Designing a nanobody against a rosid glyoxalase I family protein

How does a binder grip a surface where greasy and charged side chains sit side by side? Our site, on a lactoylglutathione lyase/glyoxalase I family protein from rosids, mixes aromatic and aliphatic groups with acids, histidines and an arginine. Covering the former can pay, but the latter need water or a hydrogen-bonding partner.

Here is the target, possibly one domain of the full protein: MAAAEGVSLNHIARESTDVKRLSKFYQEMFGFEEVETPDFGELKIIWLRLPSSSLLIHLIQHSNGELAPSSSIPVKDPSHIRLGHHLCFSISNLHSFHNTLKDKGIETFETTNGNIKRVFFYDPDGNELEVFASIEDSS

And here is the starting nanobody: EVQLVESGGGLVQAGGSLRLSCAASGSISNIFGMGWYRQAPGKQRVVVASILSDGRTYYSNSVKGRFTISRDNAKNTVYLQMNSLKPEDTAVYYCWLFNYTAELYWGQGTQVTVSS

Folding the sequences together gives this model.
């Protein structure tokens, strides 16, 4: 039995009730850029690329903003993100970024292990996010 | 690299039919969707029809019920059957291919002229 060969991560997909709103969030918060896409009619999609890594995220809107039929969305609590599925971005300006989250009214949960602070929060569609500074912020 | 070759355009009387073809060649694995846009004289290029790799199709309101997009997977060819043509359908029709790595390819365009 052999593992797959030539493996690379192609993209991550995210459902959204409003892909334009979600796209704006990722562009403003993380510097993603929209990729030119054809108009797929009633299928509303936006594809984003993070220039620094070429990471692709596919944002897919359900018709009329409806959630997937099987979705069940509990009350969101950022303290639960750490132990579940989420995306983590390494950033260089954690202090100012955290203040931006506060200014936008975004609830956060924070941990500190040794010198590394981590901040957990949700994007506008409730997807789980984490950021940390890979180098100690000595401001 | 991907090449798209369109054919089937021409002059037709109002009420008539044409069938456009677009054959894809080159590095054509990983297709997310293919479709057609058109550009009328003095207008912006607009969507006509799309077909996704899973078979779903989408049509602009101006052509819905008159045009049918289809694909022959064995030939990597997408077709646009255009029925009940009207003078306002006169345009250059462009084929496109979009893949899962976000690359968008366009054909050179084929002219459709509907006279009455």

Every structure and binding effect you meet here is computed, not measured. Numbering runs sequentially along each chain, without an antibody scheme. Mutations are always in the binder, and each candidate is built on the running best, initially our starting sequence.

Candidate 1. We begin in CDR3 with Phe98 to Leu. The phenylalanine rests against the target's Thr37, Pro38, Phe40 and Trp47. Benchmarked against the running best, the variant ranks higher for predicted binding, so we carry it forward. Leucine keeps those partners, while binder Ser50 now meets target Phe40 and the backbone of binder Tyr100 hydrogen-bonds to target His58. Perhaps the smaller hydrophobe lets its neighbours settle closer.

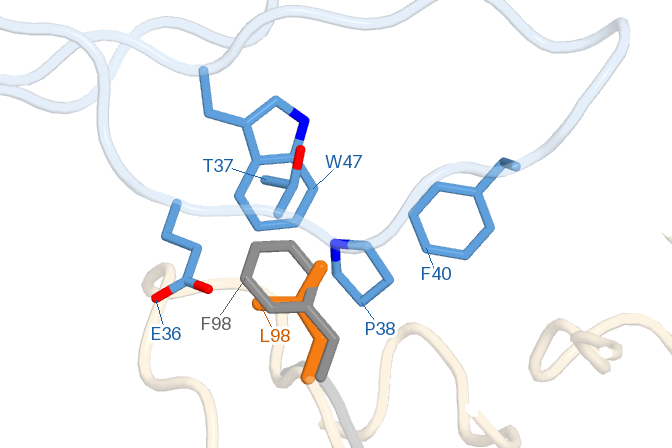
Phe98 to Leu beside target Pro38, Phe40 and Trp47, with the old side chain gray, the new one orange and target residues blue. Dashes in these pictures mark polar contacts in a single prediction; the description keeps to bonds found in a majority of the models.

Candidate 2. Next come Phe32 to Asp, Leu52 to Phe and Leu98 to Val. In CDR1, Phe32 touches the target's Phe40, Ile45 and Trp47; Leu52 in CDR2 and Leu98 also touch Phe40. The computed result is far worse than the running best. No reliable bound arrangement emerges. A carboxylate among hydrophobes could be costly, but we cannot separate it from the other mutations.

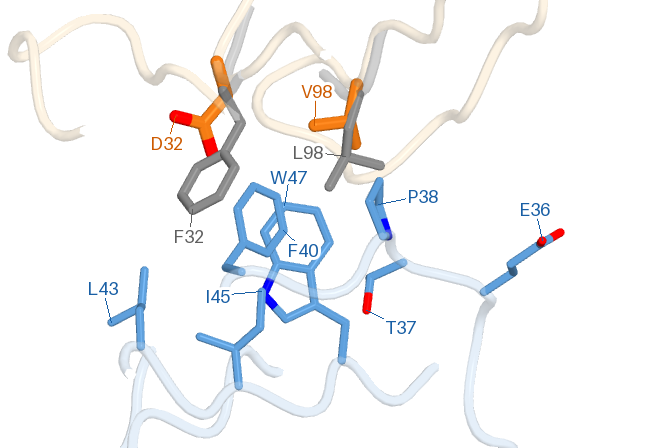
Leu98 to Val and Phe32 to Asp, laid onto the earlier design's pose near target Phe40, Ile45 and Trp47.

Candidate 3. Consider Leu98 to Lys, Tyr100 to Leu and Ala102 to Thr. Leu98 lies by the target's Pro38, Phe40 and Trp47, Tyr100 by His11 and His58, and Ala102 by Val35, Trp47 and Leu56. Predicted binding seems weaker than for the running best. Lysine hydrogen-bonds to the target's Glu36 backbone but leaves Phe40, Leu100 makes only glancing contact, and threonine keeps just Val35. Hydrogen bonds to the target's Asp39 and Arg49 also go, so the new bond probably cannot repay the losses.

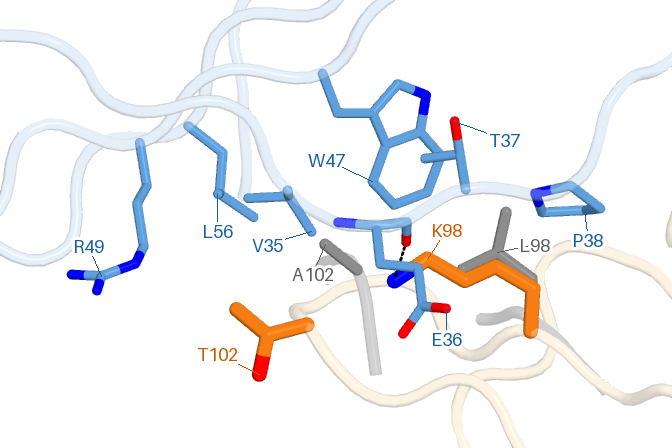
Leu98 to Lys and Ala102 to Thr, with target Val35, Glu36, Pro38 and Trp47.

Candidate 4. In CDR2 we take Tyr58 to Leu, replacing a ring that leans on the target's Phe40. Set against the running best, this ranks about equal in predicted binding, and we keep tyrosine. Leucine still reaches Phe40, suggesting that an aliphatic group can do this job. Elsewhere, binder Ser50 loses its hydrogen bond to the target's Asp39 backbone without evident net cost.

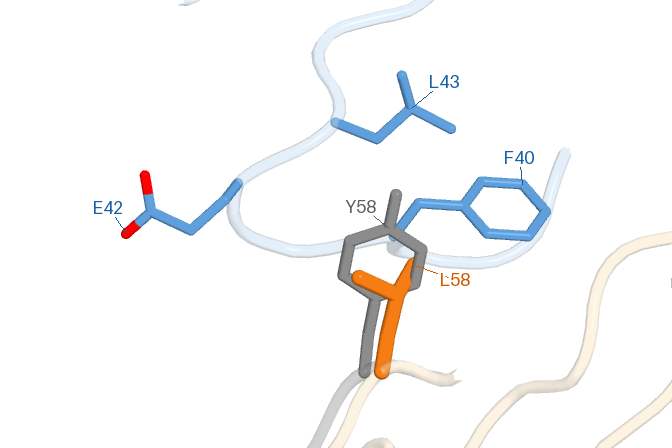
Tyr58 to Leu, with target Phe40, Glu42 and Leu43.

Candidate 5. Now take Tyr100 to Leu, Thr101 to Asn and Ala102 to Gly. Tyr100 contacts the target's His11 and His58, the Thr101 backbone hydrogen-bonds to Arg49, and Ala102 meets Val35, Trp47 and Leu56. The prediction comes out better, making this the running best. Asn101 keeps the backbone bond and adds a hydrogen bond to target Asn10, while Leu100 and Gly102 only brush the surface. That added bond may help, though no mutation is tested alone.

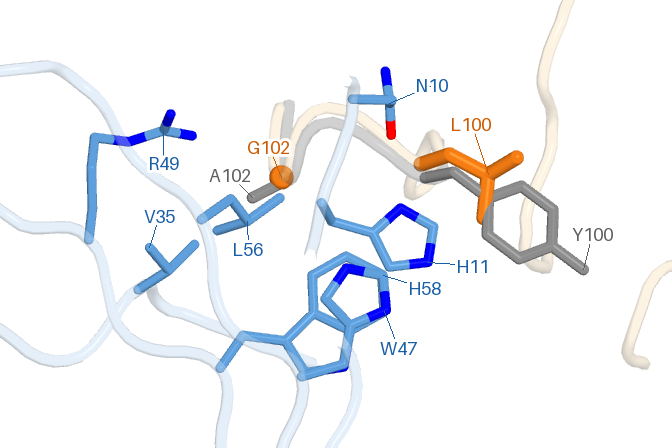
Tyr100 to Leu and Ala102 to Gly, with target Asn10, His11, Trp47, Leu56 and His58.

Candidate 6. We combine Leu52 to Met, Tyr58 to Trp, Leu98 to Lys and Leu104 to Lys. The first three positions all touch the target's Phe40, and Leu104 in CDR3 lies against Glu36 and Pro38. Computed binding appears far weaker than for the running best. The complex cannot be placed with confidence. Although target acids are nearby, the lysines may sacrifice nonpolar cover over Pro38.

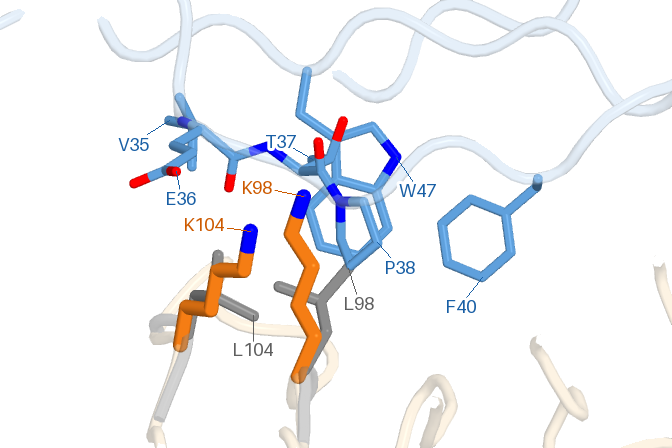
Leu98 to Lys and Leu104 to Lys, laid onto the earlier design's pose near target Glu36, Pro38 and Phe40.

Candidate 7. Here we have Leu52 to Pro, Leu98 to Phe and Leu104 to Phe. Leu52 touches the target's Phe40, and the other two leucines share Pro38. Benchmarked against the running best, predicted binding ranks far lower. With no dependable pose, we can only speculate that proline distorts CDR2 or that the rings crowd Pro38.

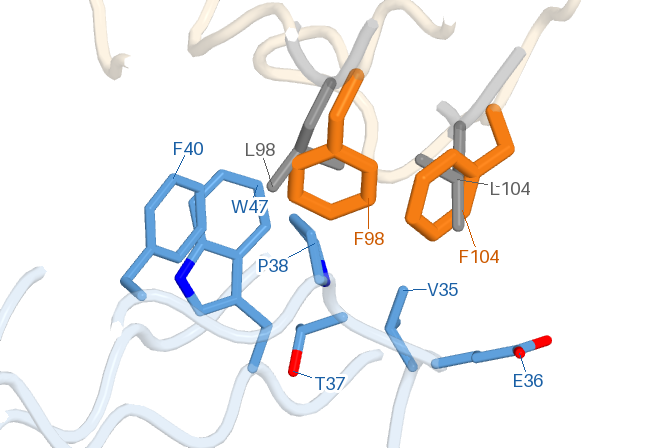
Leu98 to Phe and Leu104 to Phe, with target Glu36, Pro38, Phe40 and Trp47.

Candidate 8. The mutations are Leu52 to Met, Tyr58 to Lys and Leu104 to Ile. Leu52 and Tyr58 contact the target's Phe40, Tyr58 also reaches Leu43, and Leu104 meets Glu36 and Pro38. The computed verdict is far worse than the running best. There is no trustworthy pose to inspect. Lysine may suit its hydrophobic neighbours poorly, though the altered shapes at 52 and 104 could matter too.

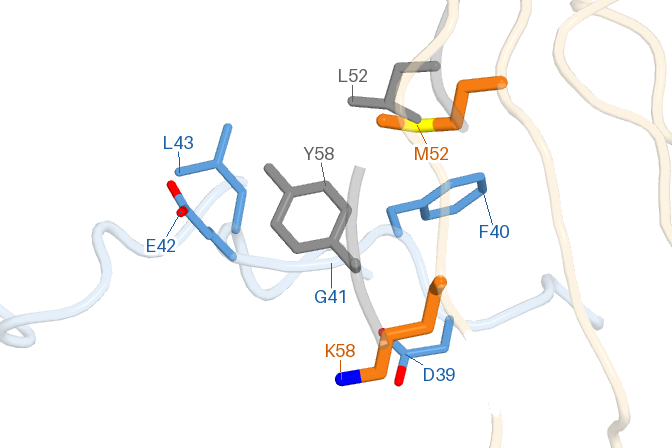
Tyr58 to Lys and Leu52 to Met, with target Phe40, Glu42 and Leu43.

Candidate 9. We turn to Ser50 to Phe, Leu52 to Ile, Asn101 to Gln and Gly102 to Leu. Ser50 hydrogen-bonds to the target's Asp39 backbone and, like Leu52, touches Phe40. Asn101 bonds to target Asn10 and Arg49, while Gly102 skims Trp47 and Leu56. Predicted affinity seems far below the running best. The binding arrangement is unresolved, possibly because large side chains now occupy spaces that held small ones.

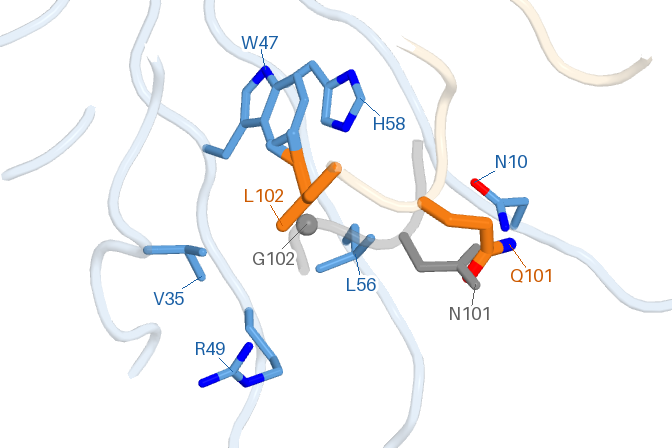
Gly102 to Leu and Asn101 to Gln, with target Asn10, Trp47, Arg49 and Leu56.

Candidate 10. This set is Ser50 to Thr, Leu52 to Ile, Leu100 to Trp and Asn101 to Gln. Ser50 and Leu52 sit at the target's Phe40, Leu100 grazes His11 and His58, and Asn101 bonds to Asn10 and Arg49. Against the running best, modelled binding ranks far lower. Tryptophan packs against both target histidines and isoleucine adds Leu43, but positions 50 and 101 lose their hydrogen bonds, and binder Leu98 leaves target Pro38. Even chemically conservative mutations can apparently upset the fit.

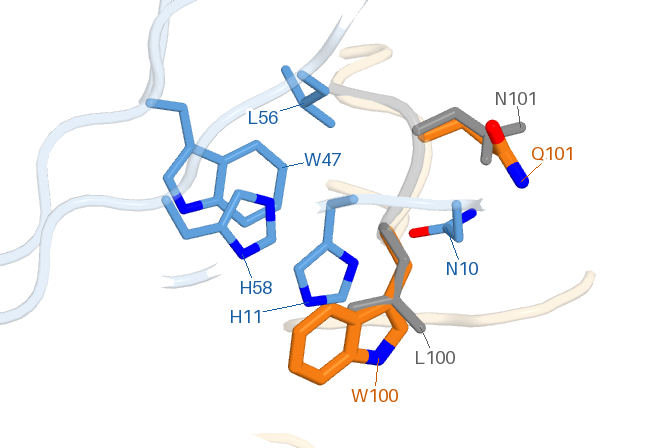
Leu100 to Trp and Asn101 to Gln, with target Asn10, His11 and His58.

Candidate 11. Take Phe32 to Asn, Ser50 to Ile, Trp96 to Tyr and Leu104 to Phe. Phe32, Ser50 and CDR3's Trp96 all border the target's Phe40, while Trp96 and Leu104 touch Pro38. The prediction is far worse than for the running best. No convincing complex forms, plausibly because so much of the lining around those two target residues changes at once.

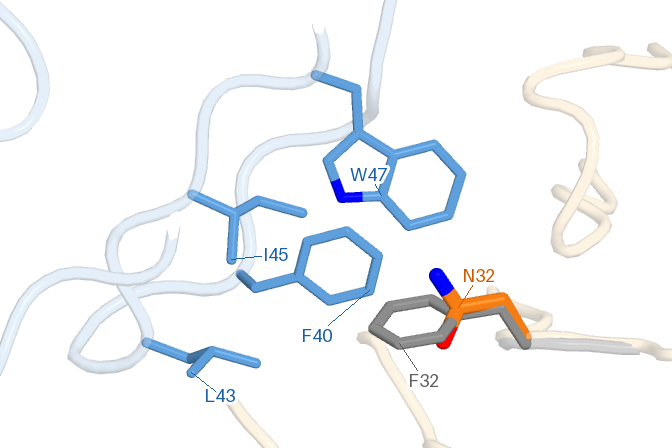
Phe32 to Asn, laid onto the earlier design's pose near target Phe40, Ile45 and Trp47.

Candidate 12. Next are Gly33 to Ala, Tyr58 to Val, Leu98 to Phe and Asn101 to Asp. Gly33 in CDR1 has no steady partner, Tyr58 and Leu98 both touch the target's Phe40, and Asn101 bonds to Asn10 and Arg49. Expected binding looks weaker than for the running best. Alanine reaches Phe40, but Val58 and Phe98 both lose it. Asp101 keeps only the Asn10 bond, and binder Ser50 releases target Asp39. A new methyl probably cannot offset all this.

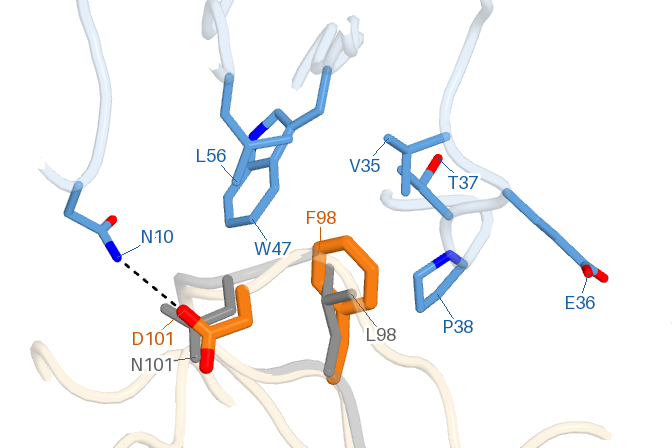
Leu98 to Phe and Asn101 to Asp, with target Asn10, Val35, Pro38 and Trp47.

Candidate 13. We try Phe32 to Trp, Ser50 to Asp and Leu100 to Met. Phe32 covers the target's Phe40 and Trp47, Ser50 bonds to the Asp39 backbone, and Leu100 lightly touches His11. Compared with the running best, predicted binding ranks far lower. Tryptophan adds target Ile45 and methionine stays loosely engaged, but Asp50 loses the hydrogen bond and binder Leu98 slips off target Pro38. An acid beside the target's Asp39 is one plausible culprit.

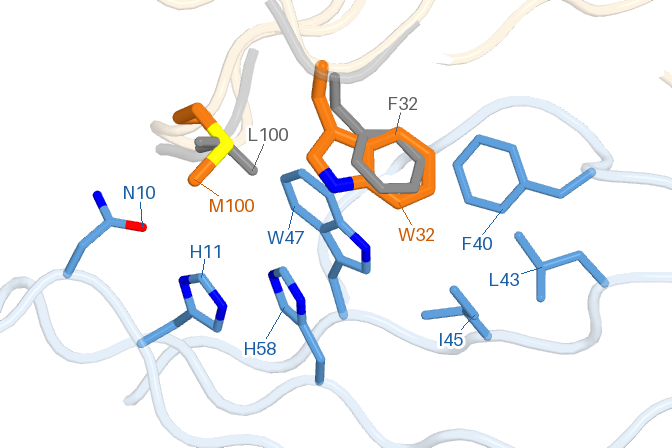
Phe32 to Trp and Leu100 to Met, with target His11, Phe40, Ile45 and Trp47.

Candidate 14. Now we make Leu98 to Phe alone, where leucine contacts the target's Thr37, Pro38, Phe40 and Trp47. The computed result is worse than the running best. Phenylalanine keeps those partners and adds Val35, yet binder Ser50 loses touch with target Phe40. This mirrors candidate 1 and suggests that the ring's extra bulk disturbs neighbouring packing.

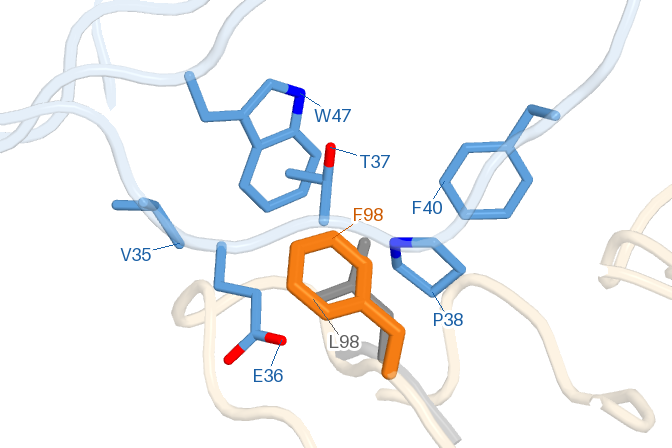
Leu98 to Phe, with target Val35, Pro38, Phe40 and Trp47.

Candidate 15. Consider Phe32 to Leu, Tyr58 to Trp and Gly102 to Tyr. Phe32 meets the target's Phe40 and Trp47, Tyr58 meets Phe40 and Leu43, and Gly102 lies lightly over Val35, Trp47 and Leu56. Modelled binding seems far weaker than for the running best. No pose is credible enough to explain why, though tyrosine may be too large for position 102.

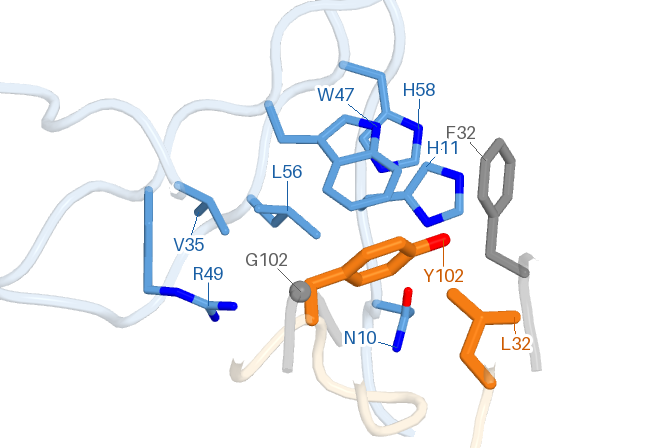
Gly102 to Tyr and Phe32 to Leu, with target Val35, Trp47, Arg49 and Leu56.

Candidate 16. The mutations are Ser53 to Asp, Tyr58 to Leu, Asn99 to Tyr and Gly102 to Ala. Ser53 in CDR2 has no steady partner, Tyr58 touches the target's Phe40 and Leu43, and Asn99 and Gly102 both graze Trp47. Benchmarked against the running best, predicted binding ranks higher, and we adopt all four. Ala102 packs against target Trp47 and Leu56, Leu58 adds Glu42, and binder Phe32 gains Leu43 and Ile45. Asp53 and Tyr99 remain peripheral. Broader packing may outweigh the loss of binder Ser50's hydrogen bond and Asn101's bond to target Asn10, but the credit cannot be divided.

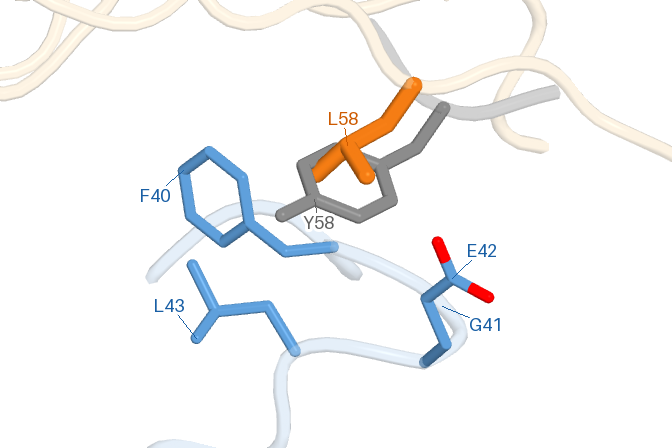
Tyr58 to Leu, with target Phe40, Gly41, Glu42 and Leu43.

Candidate 17. We make Leu58 to Phe, replacing a side chain that touches the target's Phe40, Glu42 and Leu43. The prediction is roughly equivalent to the running best, and leucine stays. The ring keeps Phe40 and Leu43 but drops Glu42. As in candidate 4, the position seems to accept either leucine or a single aromatic ring.

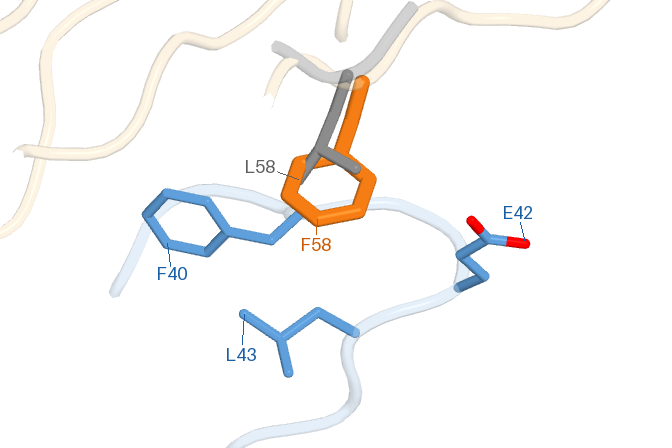
Leu58 to Phe, with target Phe40, Glu42 and Leu43.

Candidate 18. Here are Phe32 to Gln, Asn101 to Asp and Leu104 to Pro. Phe32 spans the target's Phe40, Leu43, Ile45 and Trp47, the Asn101 backbone bonds to Arg49, and Leu104 meets Glu36 and Pro38. Predicted binding appears far weaker than for the running best. The pose is uncertain; losing the ring or constraining CDR3 with proline could each contribute.

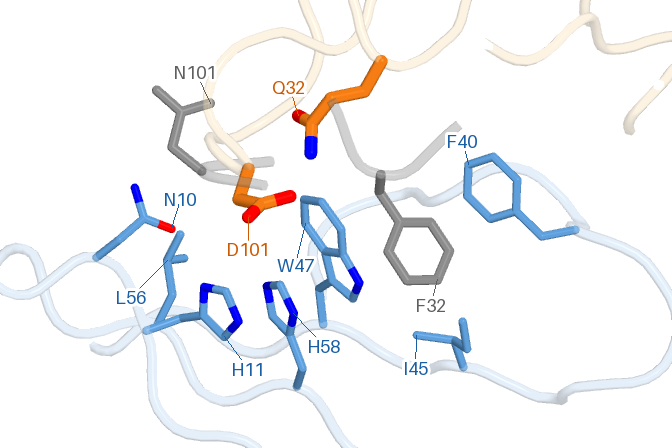
Asn101 to Asp and Phe32 to Gln, with target Asn10, Phe40, Ile45 and Trp47.

Our overall best is therefore candidate 16, with a confidently modelled interface and far better predicted binding than the start. It carries Ser53 to Asp, Tyr58 to Leu, Phe98 to Leu, Asn99 to Tyr, Tyr100 to Leu and Thr101 to Asn, with position 102 back at alanine.

Its sequence is: EVQLVESGGGLVQAGGSLRLSCAASGSISNIFGMGWYRQAPGKQRVVVASILDDGRTLYSNSVKGRFTISRDNAKNTVYLQMNSLKPEDTAVYYCWLLYLNAELYWGQGTQVTVSS

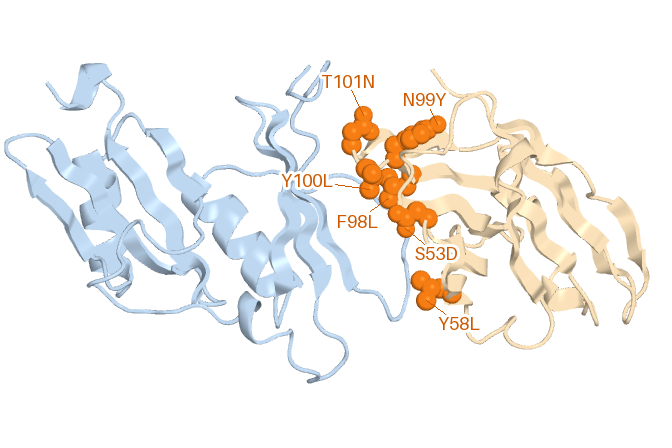
The whole final complex, with the target pale blue, the binder pale orange and side chains that differ from the start as orange spheres.

So what does this target want? The predictions favor a fitted, largely nonpolar cradle around its Pro38 and Phe40, extending onto Trp47. The binder supplies this through Phe32, Leu52, Leu58, Trp96, Leu98 and Leu104. The clearest preference is leucine over phenylalanine at 98, tested alone in both directions. Position 58 accepts leucine, tyrosine or phenylalanine.

They also favor small residues in the binder's close quarters: serine at 50, and alanine or glycine at 102. Hydrogen bonds in the final model involve backbone, joining binder Leu100 to target His58, binder Asn101 to target Arg49, and framework Tyr37 to target Asp39. That tyrosine and its framework neighbour Val47, which also touches Asp39, are never varied here.

Finally, the predictions argue against charged or polar replacements in the cradle, and against bulk at 50 or 102. Every candidate that alters binder position 32, 50, 52, 96 or 104 fares far worse, though always with other mutations present, so these are cautions about combinations. Throughout, the predictions favor side chains that fit together over ones that simply reach more of the target.